Stepwise mutation of a minibinder against a scyphozoan myosin essential light chain

The target is myosin essential light chain from Scyphozoa: MDDTLTEEEQIEEMKDCYSIFDRVGDMKVDHDRIIDVLRSLGLNPLTADVNKCLGDSKLVNTRVDFETFYGIYKQLSKTPATGSYDDMVEGLGTMDRETSGVVNSAELRLILMNIGDKMTEDLIDPILAPHEDSSHHVVYRDMIRRVMAG

The starting binder has the sequence: SEEEAIEALMELFADSDDSEEEKRRKAERLLAVRKMLHLAGLGVPPHSKKGQREVFRRKYGAR

The two are predicted to dock like this:
């Protein structure tokens, strides 16, 4: 066997991961677990996008076989999961209108609570509070560095 | 959906002189940050596919 990392070898690793979520042992995974399989393979889709793929394929309330899952994976893999530290700093920098190195904590919190997969304050506070100053601004380079070290 | 999230984020830049293409690019970058922070809130290392796999395997894996 040559050492090529073929599509077949990648699929076998994906099947190994898929089997972890298969409660029955028939290589099918409950539809509401598909997002966890995707995340375990390095994707970070929004829940709504996963639900759309499942709905468009009539998979809601079903147990999804691996071949069908692979199609969903390929569709959603067009969007990169996470960029570099510099990409994340640039992204939060869009809110740093004065180029001060901080962003308004309340504004960032509203984004996290209301856009995409909504986060509760219980999830937000441990991330933001250690980097929030007395004026309620977040020193976002330090925050991103800490998040990406973790 | 991702498109709905991008459209909502573009409103943050409604008053800027940026082109619509630039506003969308800023919104996409901000969405990526939002997604990263969500993984962090879930206790998942956002920079490592192997780390993500290990966390979800440990948390949801059957034995």
């Amino acid at each position: 066997m040559d050492d090529t990392l073929t599509e077949e070898e990648q699929i076998e690793e994906m099947k190994d991961c898929y089997s972890i979520f298969d409660r029955v042992g028939d290589m099918k995974v409950d539809h509401d677990r598909i997002i966890d399989v995707l995340r375990s393979l390095g994707l970070n889709p929004l829940t709504a996008d996963v639900n759309k793929c499942l709905g468009d394929s009539k998979l809601v309330n079903t147990r999804v076989d691996f071949e069908t899952f692979y199609g969903i994976y390929k569709q959603l893999s067009k969007t990169p999961a996470t960029g570099s530290y510099d990409d994340m700093v640039e992204g939060l920098g869009t809110m740093d209108r004065e180029t001060s190195g901080v962003v308004n904590s309340a504004e960032l919190r509203l984004i996290l609570m209301n856009i995409g997969d909504k986060m509760t304050e219980d999830l937000i506070d441990p991330i933001l509070a250690p980097h929030e100053d007395s004026s309620h601004h977040v020193v976002y380079r330090d925050m991103i560095r800490r998040v990406m070290a973790g | 959906s991702e498109e709905e999230a991008i459209e909502a984020l573009m409103e943050l830049f409604a008053d800027s002189d940026d082109s619509e293409e630039e506003k969308r690019r800023k919104a996409e970058r901000l969405l990526a940050v939002r997604k990263m922070l969500h993984l962090a809130g879930l206790g998942v290392p956002p920079h490592s596919k192997k780390g993500q796999r290990e966390v979800f395997r440990r948390k949801y894996g059957a034995r």

All structures and binding effects are computed rather than measured, and they may be mistaken.

The first step makes A40->G in binder helix 2, where the alanine rests on target I127 and V147. Predicted affinity declines from that of the starting design, which remains the incumbent. Glycine only grazes those residues, and the pose shifts. Losing the methyl group probably loosens a hydrophobic contact and may also destabilize the helix.

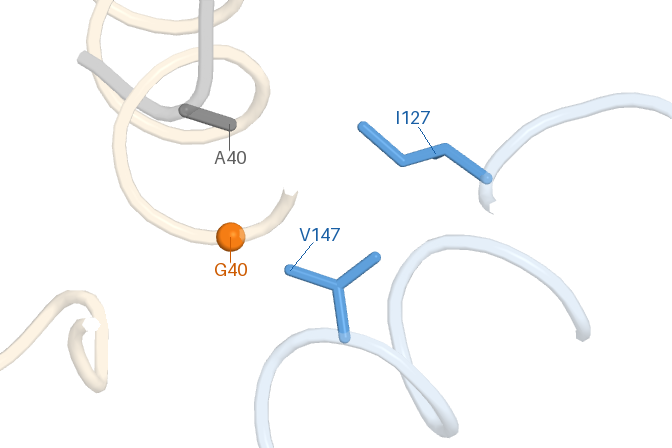
A40->G beside target I127 and V147, with the old side chain in gray, the new one in orange and target residues in blue. Each close-up shows one of several predicted models, with close polar atoms joined by dashes; the description keeps to bonds found in a majority of the models.

Step 2 combines A32->I and L39->V in helix 2. A32 hardly reaches target M88, while L39 lies against target N44. The pair is predicted to weaken binding and is dropped. I32 meets target T82 and V39 keeps N44, but binder M36 leaves target I144 and V147. These beta-branched side chains may disturb neighboring packing, though their effects cannot be separated.

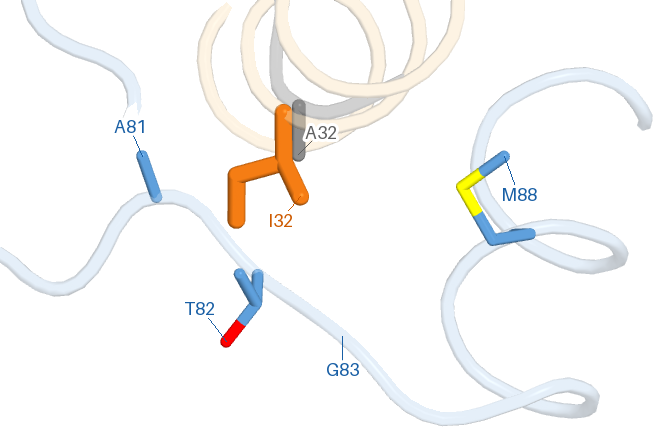
A32->I with target T82, G83 and M88.

Step 3 makes Q52->R in helix 3, where the glutamine hydrogen-bonds to the backbone of target R39. According to the model, binding increases, and this design becomes the incumbent. Arginine keeps that bond, adds hydrogen bonds to target N44 and the L43 backbone, and lies along S40 and G42. Its length and multiple donors appear to suit this junction of helix and loop.

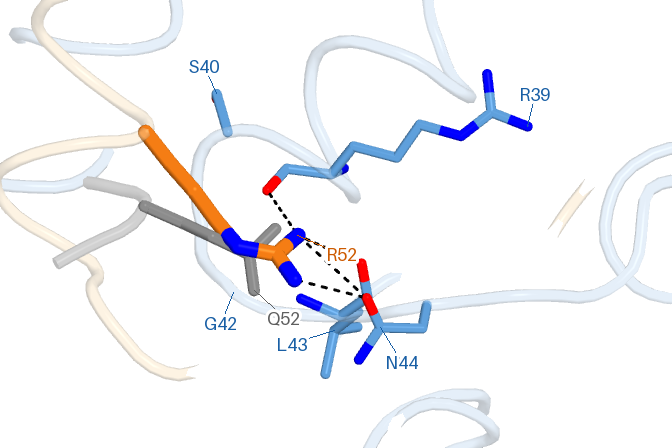
Q52->R with target R39, S40, G42, L43 and N44.

Step 4 pairs L31->Q, at a helix 2 position that brushes target T47, with R52->Q, which replaces the arginine bonded to target R39, L43 and N44. Adopting both would be expected to weaken binding, so the incumbent stands. Q31 only skims target L46, and Q52 bonds just to the target G42 backbone. Given step 3, losing the arginine is the likelier cause.

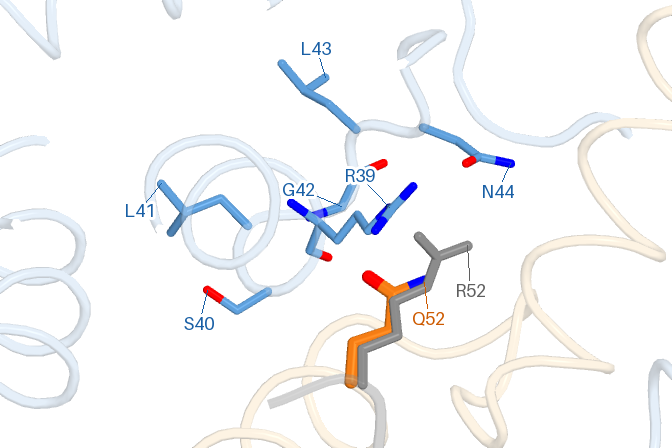
R52->Q with target residues R39 through N44.

Step 5 makes L30->H in helix 2, where the leucine sits against target L92 and M95. Predicted affinity falls far below the incumbent's. Histidine gives up both contacts, instead touching target G91 and bonding to its backbone. A polar ring is probably a poor substitute for leucine on this hydrophobic patch.

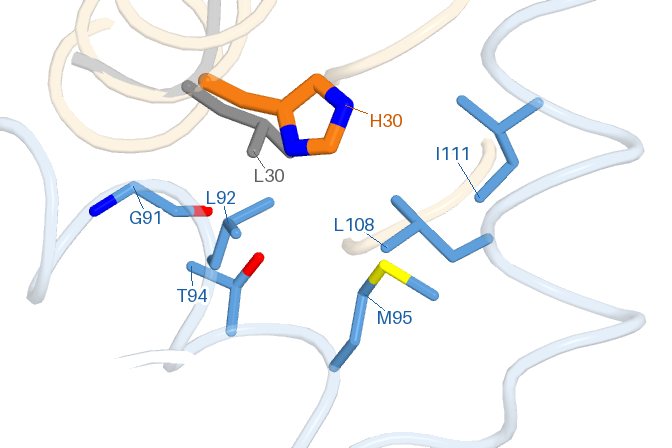
L30->H with target G91, L92 and M95.

Step 6 makes K35->R in helix 2, where the lysine lies against the like-charged target R39. The predicted result is worse binding, and the lysine stays. Arginine adds hydrogen bonds to target N44 and the P45 backbone but remains beside R39, while binder helix 1 loses contact with target I35, T47 and I111. The new bonds may not offset those losses.

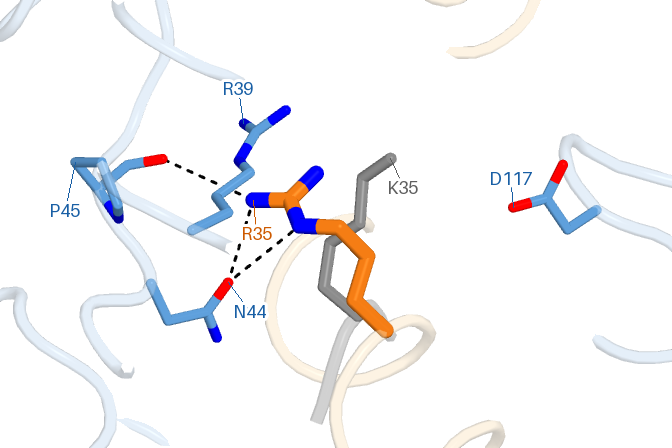
K35->R with target R39, N44 and P45.

Step 7 combines A5->F in helix 1 with R53->Y in helix 3. A5 grazes target I115, and R53 lightly touches target E13, C17, I20 and S40. The model indicates a large decrease in binding, and neither mutation is kept. F5 settles on target I115 and G116, and Y53 on I20, while binder E2 and I6 lose contacts. The added bulk may displace helix 1, but the contacts do not clearly explain so large a drop.

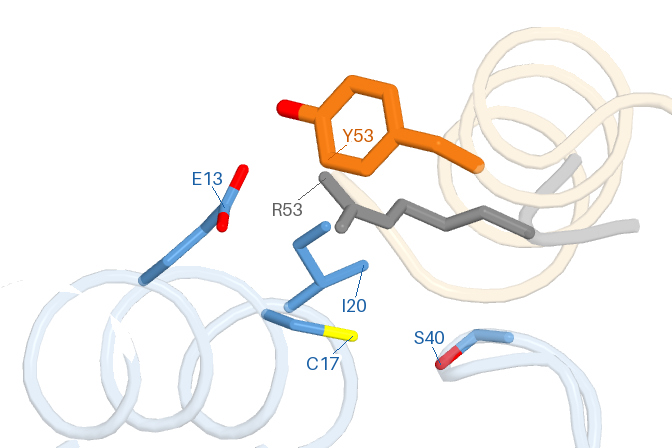
R53->Y with target E13, C17, I20 and S40.

Step 8 makes R53->E alone, reversing the charge of that loosely engaged arginine. Were the binder to adopt it, predicted binding would be about the same, so the incumbent is retained. Glutamate rests on target I20. Charge at this position seems to matter little.

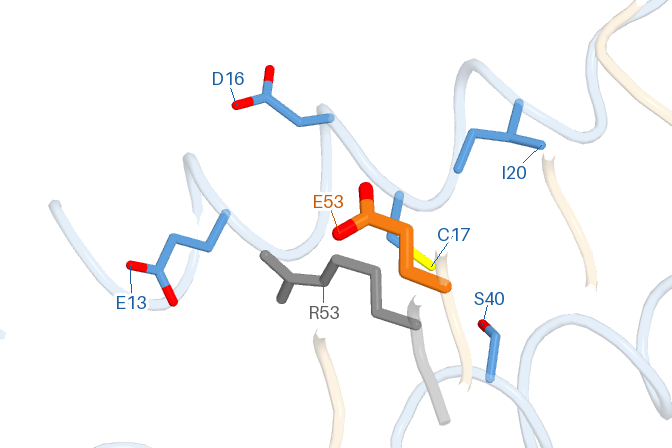
R53->E with target E13, D16, C17, I20 and S40.

Step 9 combines R53->I with Y60->E in helix 3. R53 makes only glancing contacts, whereas Y60 lies against target F21, R33 and D36 and hydrogen-bonds to D36. Predicted affinity stays roughly level, and the incumbent is unchanged. I53 hardly engages the target. E60 touches target I20 and F21 and forms salt bridges with R23 and R33, which may compensate for the lost ring and the nearby negative D36.

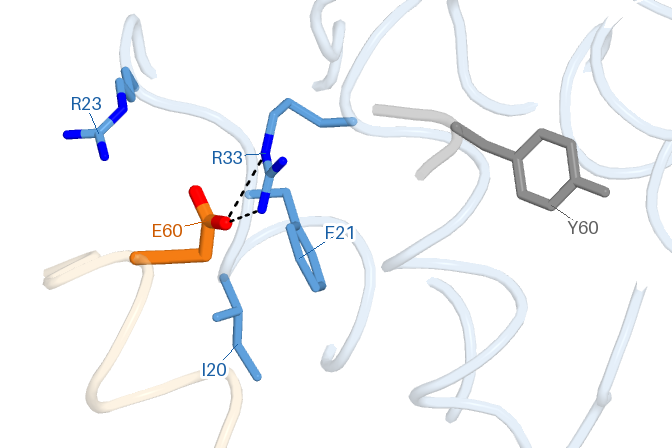
Y60->E with target I20, F21, R23 and R33, the old binder laid onto the new pose.

Step 10 makes F13->T in helix 1 and R63->W at the C terminus. F13 rests on target T94, while R63 touches target R23 and bonds to the D22 backbone. Computed binding is worse, and the pair is discarded. T13 scarcely reaches target T94 and M95, and W63 keeps R23 but loses the hydrogen bond. Either loss could be responsible.

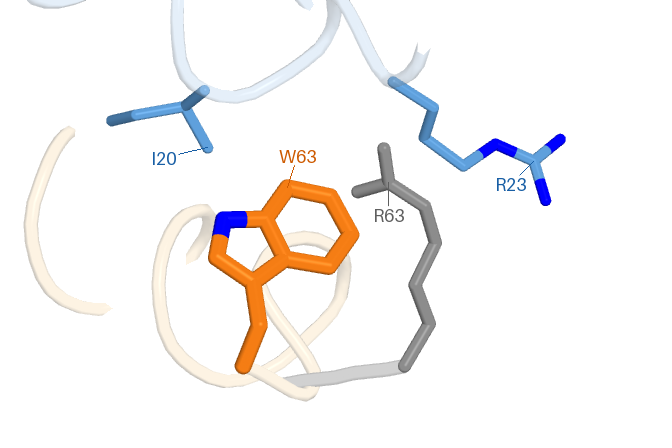
R63->W with target I20 and R23, the old binder laid onto the new pose.

Step 11 combines E2->W in helix 1 with K26->T in helix 2. E2 touches target I35, sits near D36, forms a salt bridge with R39 and hydrogen-bonds to T47, while K26 lies on target T94. Modelled binding decreases sharply, and the incumbent holds. The variant has no reliable bound structure, so contacts cannot explain the result or assign it to either mutation.

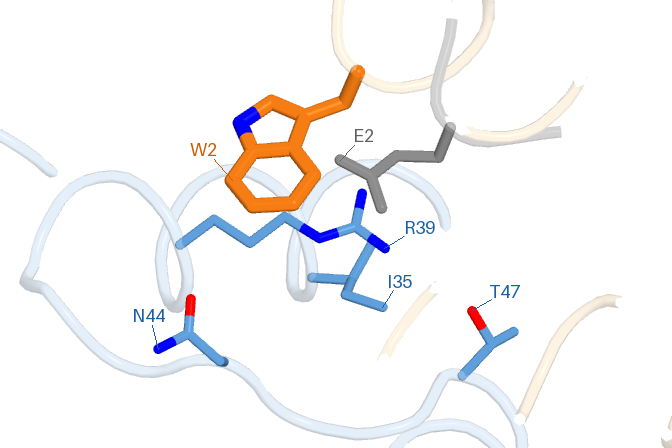
E2->W with target I35, R39, N44 and T47.

Step 12 makes F56->A and Y60->L in helix 3. F56 covers target F21, D36, R39 and S40, and Y60 covers F21, R33 and D36. Taking on both would be expected to cost binding, and they are not carried forward. A56 retains only target F21, while L60 touches I20 and F21 without bonding to D36. The smaller side chains probably leave this surface underfilled.

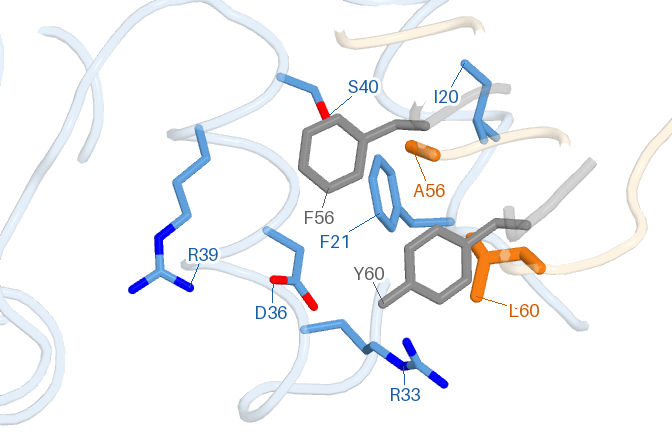
F56->A and Y60->L with target I20, F21, R33, D36, R39 and S40.

Step 13 pairs E28->V in helix 2 with Y60->R. E28 lies on target T47 and A48 and bonds to the A48 backbone, while Y60 occupies the target's F21, R33 and D36 site. Predicted affinity declines steeply from the incumbent's. V28 makes no stable contact, R60 only brushes target D16, and the pose shifts. Repulsion from target R23 and R33 might push the arginine away, but either mutation could contribute.

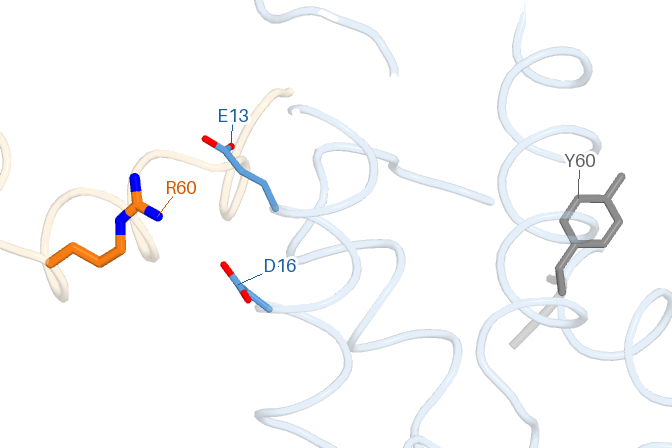
Y60->R with target E13 and D16, the old binder laid onto the new pose.

Step 14 combines R34->V and H38->Q in helix 2. R34 bonds to the backbone of target L112, I115 and D117, and H38 lies on target D117 and M119. The pair is predicted to strengthen binding, and this design becomes the incumbent. V34 hardly touches the target, but Q38 takes over the same backbone bonds while keeping the histidine's packing. The smaller valine may make room for glutamine, although neither mutation is tested alone.

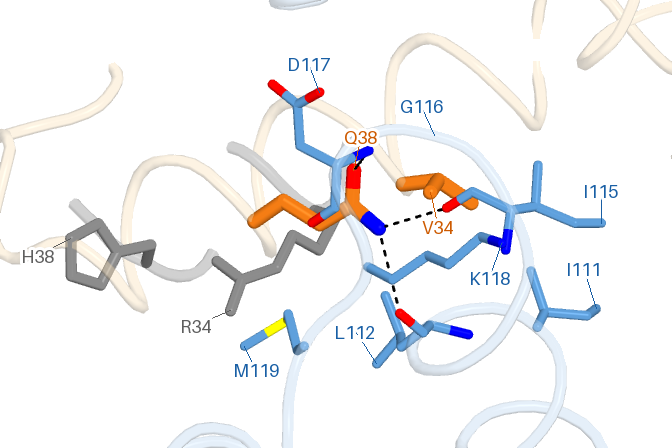
R34->V and H38->Q with target L112, I115, D117 and M119.

Step 15 makes F56->Y, at the ring that covers target F21, D36, R39 and S40. According to the model, binding is essentially unaffected, and phenylalanine stays. Tyrosine preserves the packing and adds a hydrogen bond to target D36. That bond may merely repay the cost of taking the hydroxyl out of water.

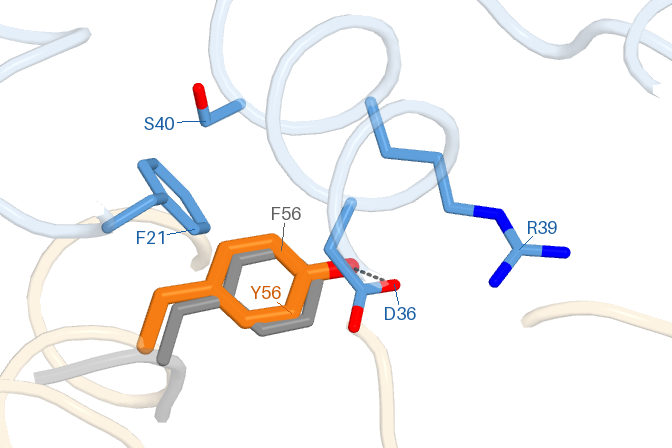
F56->Y with target F21, D36, R39 and S40.

Step 16 makes F56->A alone at the same site. Adopting it would be expected to reduce binding, so the incumbent remains. Alanine reaches only target F21, and binder K59 loses its salt bridge to target D36. Together with step 15, this suggests that the ring's broad contact is what matters.

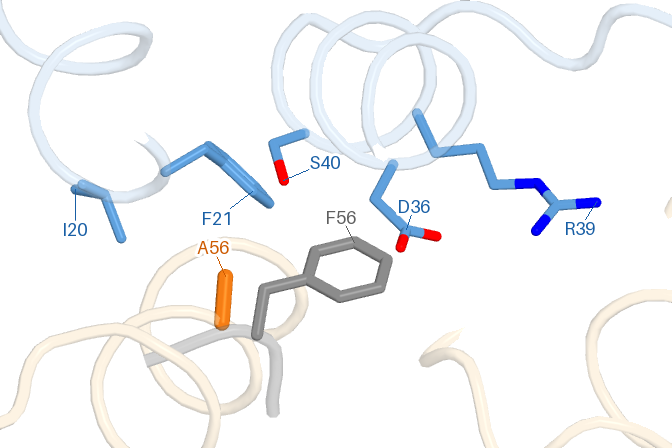
F56->A with target F21, D36, R39 and S40.

The best design comes from step 14, carries R34->V, H38->Q and Q52->R, and is predicted to bind far better than the start, with a confidently modelled interface: SEEEAIEALMELFADSDDSEEEKRRKAERLLAVVKMLQLAGLGVPPHSKKGRREVFRRKYGAR

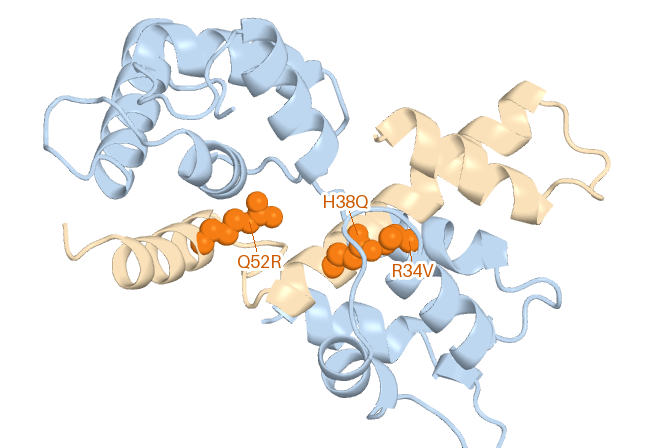
The final complex, with the target in pale blue, the binder in pale orange and the side chains that differ from the start as orange spheres.

The predictions favor a hydrophobic face on binder helix 2, with L30 against target L92 and M95, supported by V33, M36 and L37 against target M88, L112 and V147. They also favor side chains that hydrogen-bond to the target's backbone: R52 at target R39 and L43, and Q38, accompanied by V34, at target L112, I115 and D117. On helix 3, they favor an aromatic ring at position 56 over target F21, D36, R39 and S40. Binder position 53 accepts either charge, and position 60 appears to accommodate tyrosine or, alongside I53, glutamate.

The predictions disfavor histidine at binder position 30, arginine at 35, glycine at 40 and alanine at 56. Variants with a bulky aromatic at position 2 or 5, or arginine at 60, fare especially poorly, though each carries a second mutation. An added hydrogen bond does not by itself improve predicted binding, particularly when hydrophobic packing is given up for it.